# Mutating a nanobody against a DUF218 domain-containing protein

The target is a DUF218 domain-containing protein from unclassified Candidatus Omnitrophota.

Target sequence: MQDTVSHAEAAVVLSGLPTSRAFAARDLYRRGIVDAIWVIPEPVAKIEGEMVGDEIFAELIRLRLVDPSAEQWARRLLVAMGVPSDKIVVLPAPAHGTINEARQVRQVFHGRLPERLVLITSKSASRRARYIFRRVFQRDDVEILSYPTPYDPFEAGRWWTAPRNALTVVTEYEKLLINVLTLAMGS

Starting nanobody, numbered sequentially rather than by an antibody scheme: QVQLVETGGGLVQAGGSLRLSCAASGSTFSKYDMGWFRQAPGKEREFVATILSNGVVTYYADSVKGRFTISRDNGKNMVYLQMHSLKPEDTAIYYCAASRGLSPLAVDSYKYWGQGTQVTVSS

The predicted pose of the binder on its target:
Amino acid sequence: MQDTVSHAEAAVVLSGLPTSRAFAARDLYRRGIVDAIWVIPEPVAKIEGEMVGDEIFAELIRLRLVDPSAEQWARRLLVAMGVPSDKIVVLPAPAHGTINEARQVRQVFHGRLPERLVLITSKSASRRARYIFRRVFQRDDVEILSYPTPYDPFEAGRWWTAPRNALTVVTEYEKLLINVLTLAMGS
Amino acid sequence: QVQLVETGGGLVQAGGSLRLSCAASGSTFSKYDMGWFRQAPGKEREFVATILSNGVVTYYADSVKGRFTISRDNGKNMVYLQMHSLKPEDTAIYYCAASRGLSPLAVDSYKYWGQGTQVTVSS
């Protein structure tokens, strides 16, 4: 799911697919669509395997953009791609799950909420992330927009023809149901 | 709308300690991210530390991490920078600043500034 985005004060890079999401954040920054990039750190670098091609991954290591033990992968990549380091803010700790990510972001923005906030997600998680953030921020005057990274290999229009994509969609619906119940019970 | 006044600067020997204070007046202090920046002679003003409005989340420049601690007291409208293990390279005018922007590490995000206090570290 993708909202039309004209301008937002900040983008939030949600955890998961850190490389593909960093490229999307860089694109929005270079186009002047966002003024700042906030990054939820990864608990462990998840740039191996299918989410980043092997030759791309090897080159990023050679360029010293990757430290598998570092929580700053997305930040280092953004800096290497020309985003000023003072426009990138890494949240202090990873959050476990999208609800906790939204709560952490809301707590951090307390007292200075933007008019518009863009979520950078995977294509498969875009609908759930937007729903969760809109629910967590429902008492705030903040427009929550979604920008699924175009560098995500997920094929939304044909997900039923690939077992991996089909599992991803089913898993996202299961997570959505759990998240709806969780928010209804305690937030 | 927010006025900031720094105190606590001075001359100190290398390896010594100093505590800077920043008193804020005017608009609601608790809504601002508060930062310390410094400017050495002939250099650009640079980020030192920031503490977000929630009073919990802090950021430090790599050059001061582990030696400096930023804190705030929203009840007294005060921000502090505790400096330990001071080096001659820390010699600069230190500025307290306030921002409601979303780039708390960027100088250009800070709208309100104090007059600065001189810190001089002799070797």

Every structure and binding outcome here is a prediction from a modelled interface, not a measurement.

## CDR3 and its neighbors along the target's Arg112 loop

Trial 1 makes Gly101Lys in the binder's CDR3, where the glycine backbone hydrogen-bonds to target Arg112. The mutation is predicted to strengthen binding, so this variant becomes the template, the best design so far and the base for further mutations. Lys101 only grazes Arg112 and the hydrogen bond is gone, while binder Ala106 gains contact with target Lys87. These contacts do not readily explain the gain.

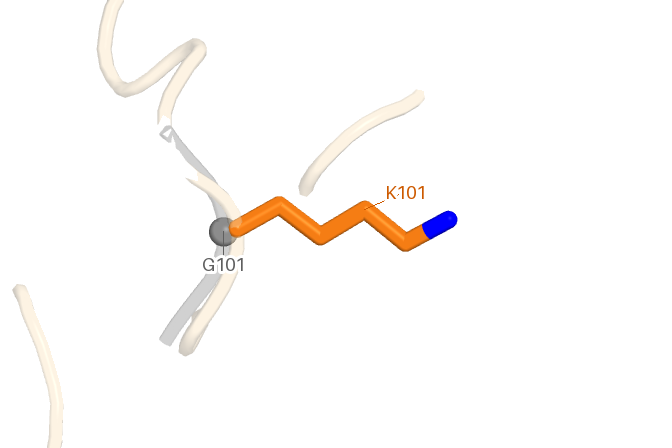
Gly101Lys, with the old residue in gray and the new in orange; target residues, blue in close-ups, are too distant to appear here. Dashes in these pictures mark polar contacts in a single prediction; the description keeps to bonds found in a majority of the models.

Trial 2 is Val57Ala/Leu102Phe. Val57 in CDR2 rests against target Pro92. Leu102 in CDR3 sits among target Glu9, Ala10, Phe109, Arg112 and Pro114, with its backbone hydrogen-bonded to target Trp38. The pair ranks better, and both mutations join the template. Ala57 still reaches Pro92, and Phe102 keeps the hydrogen bond while trading Ala10 for target Leu113. Binder Leu52 now meets Trp38, and binder Val56 meets target Gln107 and Val108. An aromatic ring may fill the largely hydrophobic pocket better, or the smaller alanine may let CDR2 settle closer; the trial cannot separate the two.

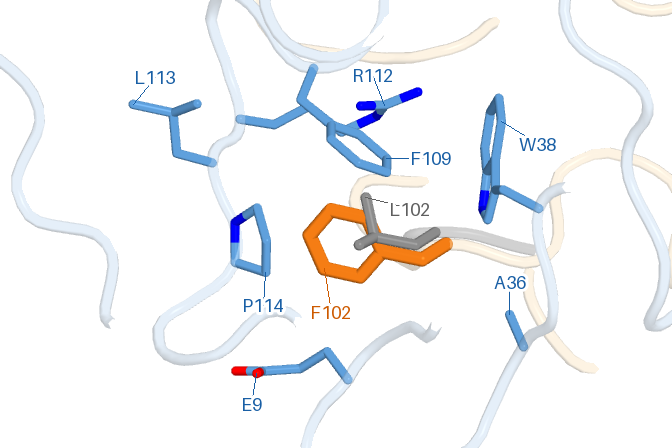
Leu102Phe among target Glu9, Trp38, Phe109, Arg112, Leu113 and Pro114.

Trial 3 tries Lys31Thr in CDR1, where the lysine only brushes target Gly111 and Arg112. It ranks about level with the template, which keeps Lys31. Threonine is just as marginal a contact, and binder Asp33 loses its packing against Arg112. Position 31 probably lies too far out on the rim for this swap to matter.

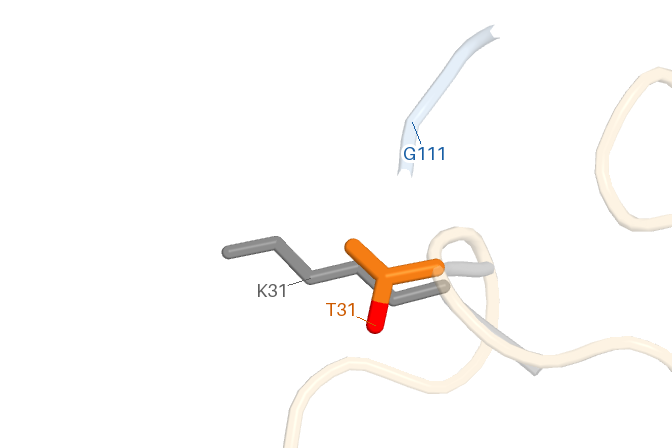
Lys31Thr beside target Gly111.

## The target's Val89 strand and adjoining helix

Trial 4 combines Tyr59Phe/Phe102Tyr. Tyr59 in CDR2 lies against target Val89 and hydrogen-bonds to the backbone of target Val90, while Phe102 occupies the pocket by target Phe109 and Pro114. The variant scores below the template and is dropped. Phe59 keeps the Val89 contact but has no hydroxyl for the hydrogen bond. Tyr102 adds bonds to the backbone of target Arg112 and Leu113, though it no longer packs against the latter, and binder Val56 leaves target Gln107 and Val108. Losing the strand bond may be the cost, as may placing a polar hydroxyl in the pocket. Extra hydrogen bonds need not mean a better design, since each partner must first give up water.

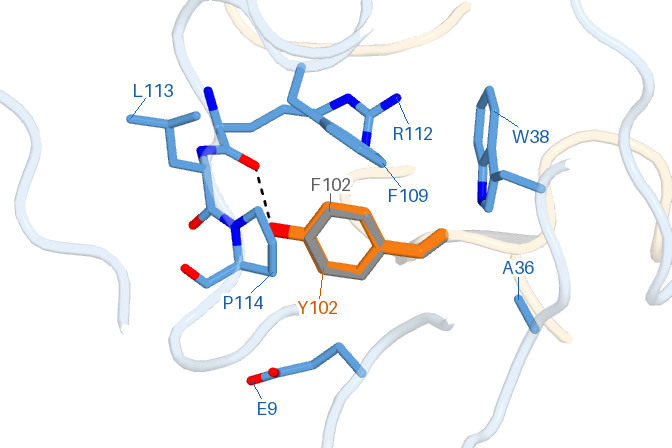
Phe102Tyr with target Glu9, Trp38, Phe109, Arg112, Leu113 and Pro114.

Trial 5 makes Leu105Met in CDR3, where leucine leans on target Asp86. The change is computed to be roughly neutral and is not kept. Methionine touches both Asp86 and target Val89, but the added contact may be offset by the cost of ordering a more flexible side chain.

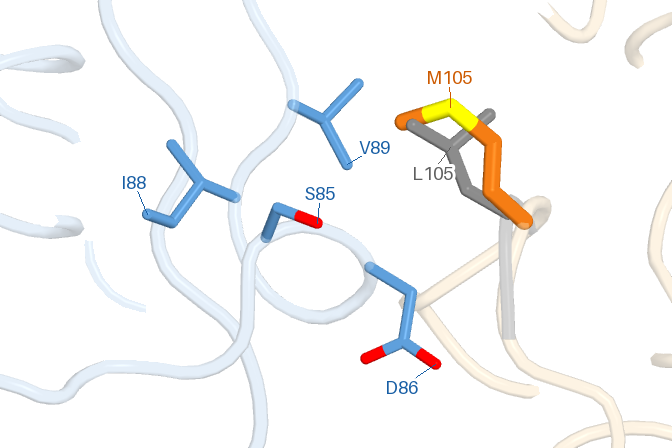
Leu105Met near target Ser85, Asp86, Ile88 and Val89.

Trial 6 is Ser103Lys/Pro104Leu, also in CDR3. Ser103 skims target Asp35, Ala36, Asp86 and Lys87, and Pro104 nestles against target Trp38 and Val89. The pair ranks far worse, so the template stands. The binder cannot be placed reliably, leaving no new contacts to read. A long, positive lysine might fit badly beside Lys87, or leucine might crowd Trp38, but both ideas are conjecture.

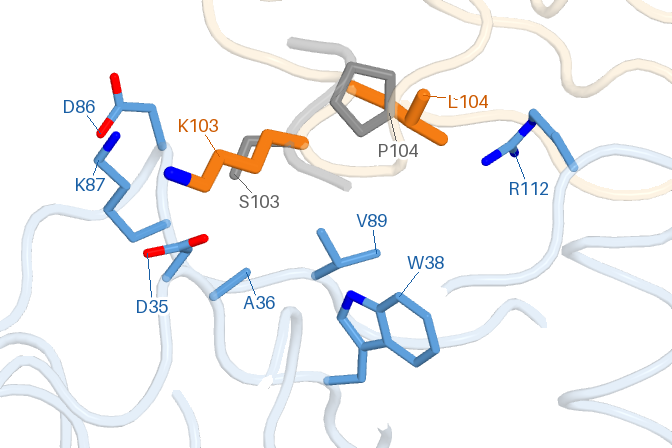
Ser103Lys/Pro104Leu with target Asp35, Ala36, Trp38, Asp86, Lys87 and Val89.

Trial 7 moves along the loop to Leu105Phe/Ala106Asn. Both original residues touch target Asp86, and Ala106 also touches target Lys87. The mutations are predicted to weaken binding greatly and are discarded. The modelled complex is too uncertain to interpret. Both side chains grow, so crowding against the target's helix is plausible, though neither can be blamed alone.

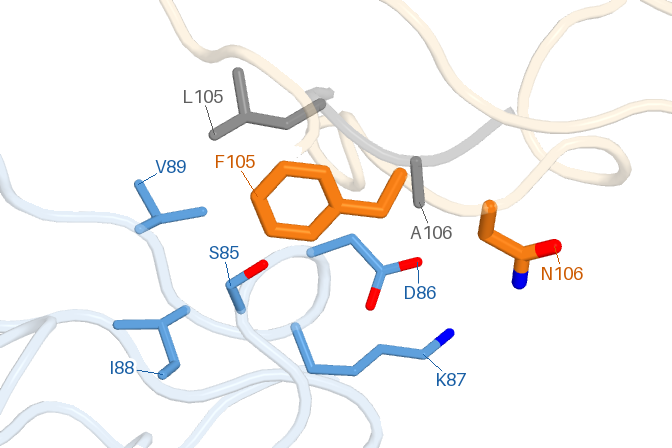
Leu105Phe/Ala106Asn beside the target stretch from Ser85 to Val89.

## CDR2, from target Val90 to Gln107

Trial 8 introduces Asn54Asp/Tyr59Val. Both binder residues hydrogen-bond to the target backbone, Asn54 at Gln107 and Tyr59 at Val90, and the tyrosine also covers target Val89. This variant scores far below the template and is set aside. Asp54 touches target Gln107 and Val108 without the hydrogen bond, and Val59 scarcely reaches Val89. Binder Ser53 loses its bond to target His110, and binder Asp33 and Val56 lose packing with target Arg112 and Gln107, respectively. A new salt bridge from binder Asp62 to target Arg75 does not compensate. CDR2 has likely lost its anchors: a charged aspartate cannot donate a hydrogen bond as asparagine does, and valine lacks tyrosine's reach.

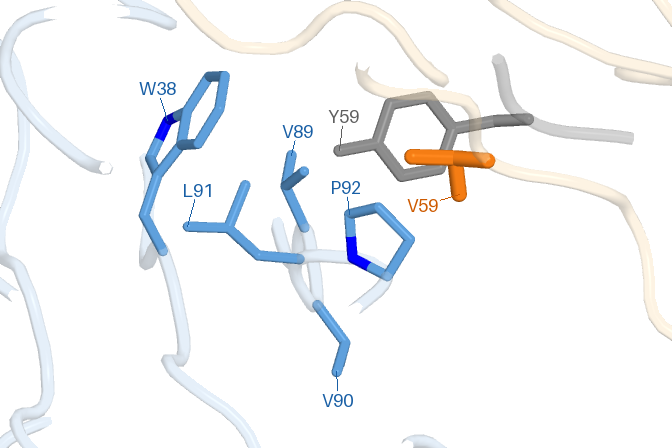
Tyr59Val with target Trp38, Val89, Val90, Leu91 and Pro92.

Trial 9, Tyr59Ser/Phe102Met, changes the binder's tyrosine at target Val89 and Val90 together with its phenylalanine in the pocket by target Phe109. The result is computed to be strongly unfavorable, and the template keeps both rings. No trustworthy binding geometry emerges. Serine is probably too short to stand in for tyrosine despite its hydroxyl, while methionine's share of the loss is unknown.

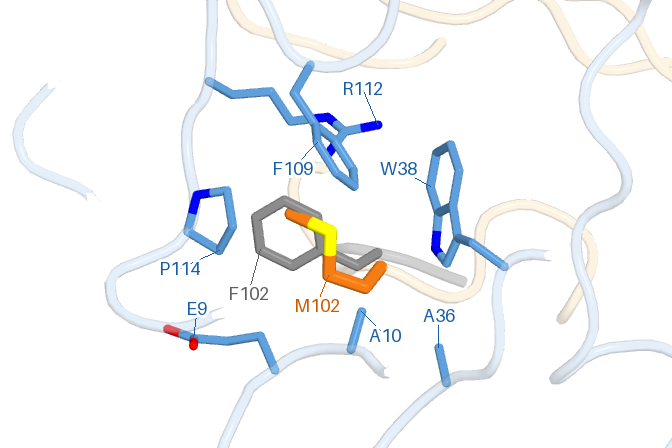
Phe102Met among target Glu9, Ala10, Trp38, Phe109, Arg112 and Pro114.

## Around target Arg112 and Gln107

Trial 10 is Asp33Phe/Val56Arg. Asp33 in CDR1 lies against target Arg112 and forms a salt bridge with it, and Val56 in CDR2 contacts target Gln107 and Val108. The pair scores above the template and replaces it. Phe33 still contacts Arg112, without the salt bridge, and Arg56 retains only Gln107. Binder Asn54 gains a hydrogen bond to the backbone of target His110. The backbone of binder Arg100 now bonds to Arg112, although the two positive charges sit close. Aromatic rings can pair well with arginine, which, along with the new bonds, may outweigh the lost salt bridge. Neither mutation is tested alone.

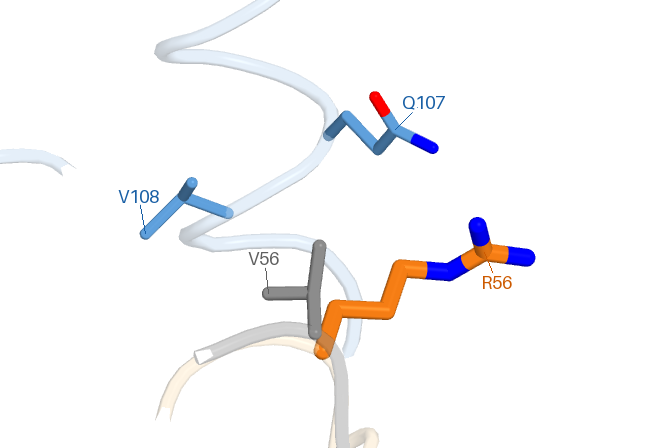
Val56Arg beside target Gln107 and Val108.

Trial 11 tests Ser30Pro/Arg100Lys. Ser30 in CDR1 has only a glancing contact with target Gly111, while Arg100 in CDR3 lies against target Arg112 and bonds to it through its own backbone. Predicted binding is essentially unchanged, and neither mutation is adopted. Pro30 remains peripheral. Lys100 preserves the packing and the bond without the close approach of like charges, suggesting that the repulsion costs little.

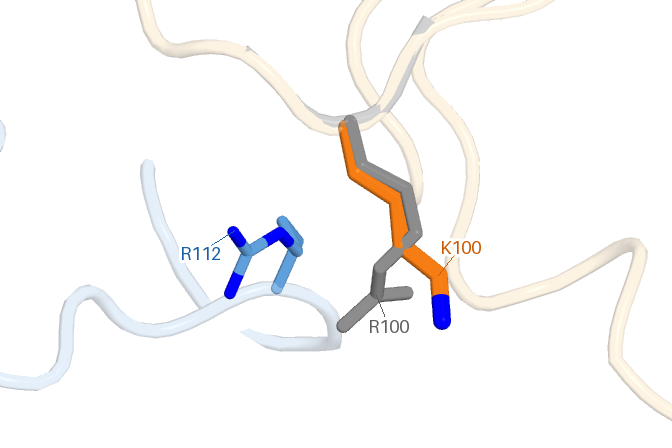
Arg100Lys next to target Arg112.

## The CDR3 face and the CDR2 edge

Trial 12 makes Pro104Val, at the binder proline resting on target Trp38 and Val89. It ranks about the same, so proline stays. Valine holds both contacts, and binder Leu105 gains one with Val89. A compact hydrophobic side chain seems sufficient here, so losing the proline ring is unlikely by itself to explain trial 6.

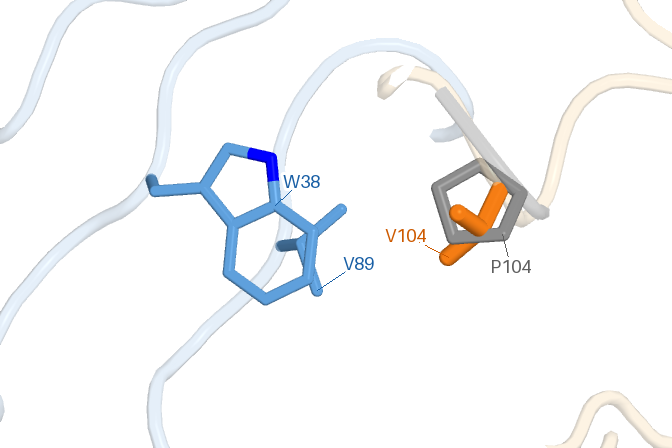
Pro104Val against target Trp38 and Val89.

Trial 13 repeats Leu105Met on the current template, where the leucine still touches target Asp86. It scores on a par with the template and is not carried forward. Methionine again adds target Val89, but binder Pro104 loses contact with target Trp38. The longer reach appears to bring no net benefit in either background.

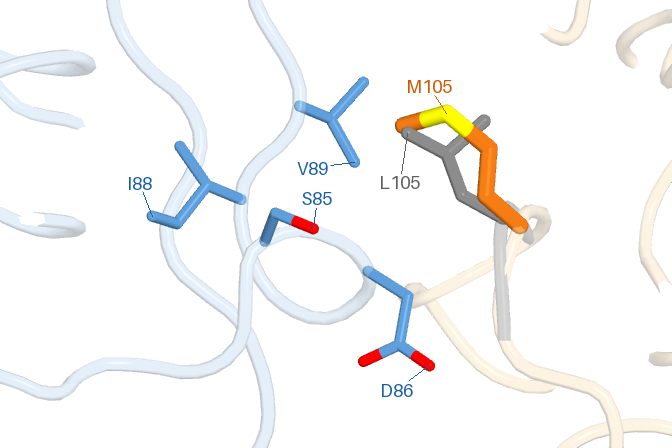
Leu105Met with target Ser85, Asp86, Ile88 and Val89.

Trial 14 is Arg100Gln, replacing the binder arginine that sits against target Arg112, charge near charge, and hydrogen-bonds to it. The mutation is computed to be about neutral, leaving the template as it is. Glutamine removes the charge while keeping the packing and the backbone bond. Since arginine, lysine and glutamine fare alike, those shared contacts probably matter more than charge.

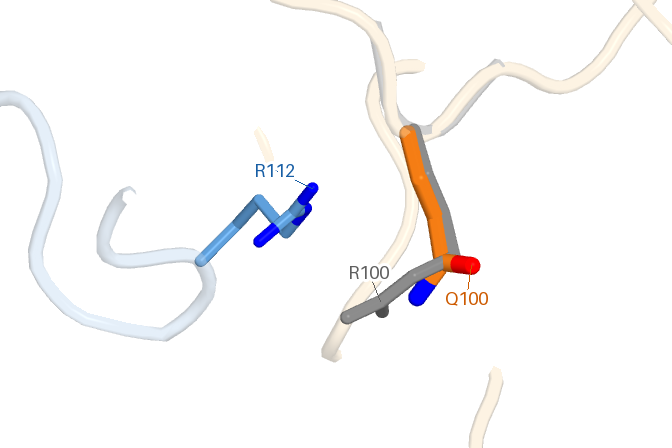
Arg100Gln next to target Arg112.

Trial 15 pairs Asn54Gly/Ala106Pro. Binder Asn54 hydrogen-bonds to the backbone of target Gln107 and His110, and binder Ala106 abuts target Asp86. The pair is predicted to weaken binding sharply and is rejected. With no dependable placement of the binder, the cause can only be inferred. Glycine has no side chain to make those bonds, and proline removes a backbone NH and may distort CDR3.

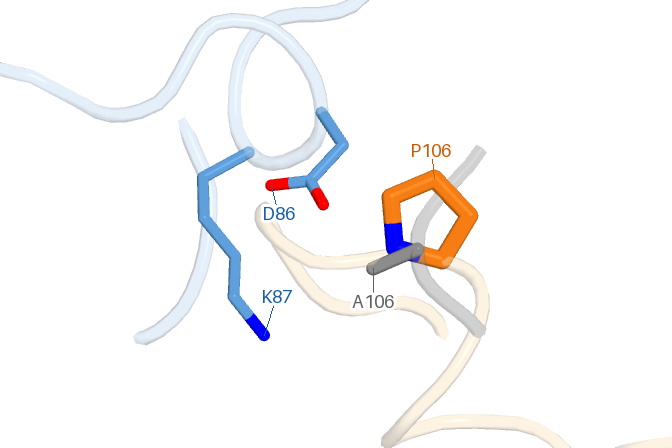
Ala106Pro near target Asp86 and Lys87, with the variant superimposed on the template's pose.

## What this target wants from a binder

The best design is the one from trial 10, carrying Asp33Phe/Val56Arg/Val57Ala/Gly101Lys/Leu102Phe. It ranks far better than the starting nanobody, and its interface is modelled with confidence.

Final sequence: QVQLVETGGGLVQAGGSLRLSCAASGSTFSKYFMGWFRQAPGKEREFVATILSNGRATYYADSVKGRFTISRDNGKNMVYLQMHSLKPEDTAIYYCAASRKFSPLAVDSYKYWGQGTQVTVSS

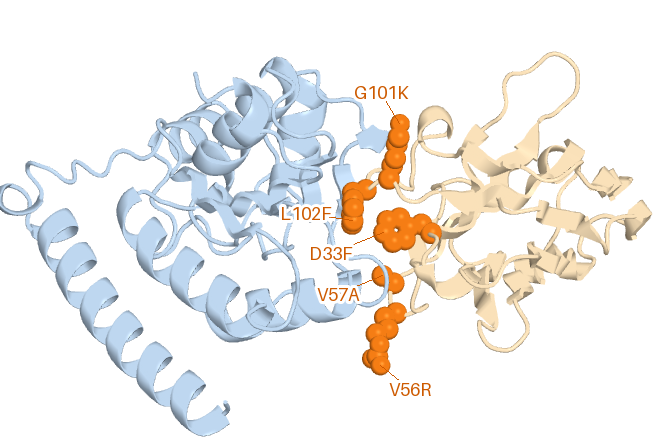
The final complex, with the target in pale blue, the binder in pale orange and side chains that differ from the start as orange spheres.

The predictions favor a hydrophobic center. Binder Phe102 fills the pocket formed by target Glu9, Ala10, Phe109, Arg112 and Pro114, with its backbone bonded to target Trp38. Binder Leu52 also covers Trp38, and a compact proline or valine at binder position 104 spans Trp38 and target Val89.

Around that center, they favor CDR2 side chains that hydrogen-bond to the target backbone: Tyr59 to Val90, Ser53 to His110, and Asn54 to Gln107 and His110. Target Arg112 does not appear to need an acidic partner, since it is met by binder Phe33 and by position 100, where arginine, lysine and glutamine all serve. At the target's Asp86 and Lys87, the favored binder has leucine or methionine at 105, small residues at 103 and 106, and a salt bridge from Asp108 to Lys87.

The predictions argue against replacing binder Tyr59 or Asn54, and against adding bulk at 103 or 106. Every variant that does so ranks worse, but each carries a second mutation, so these cautions are firmer for the combinations than for any single position.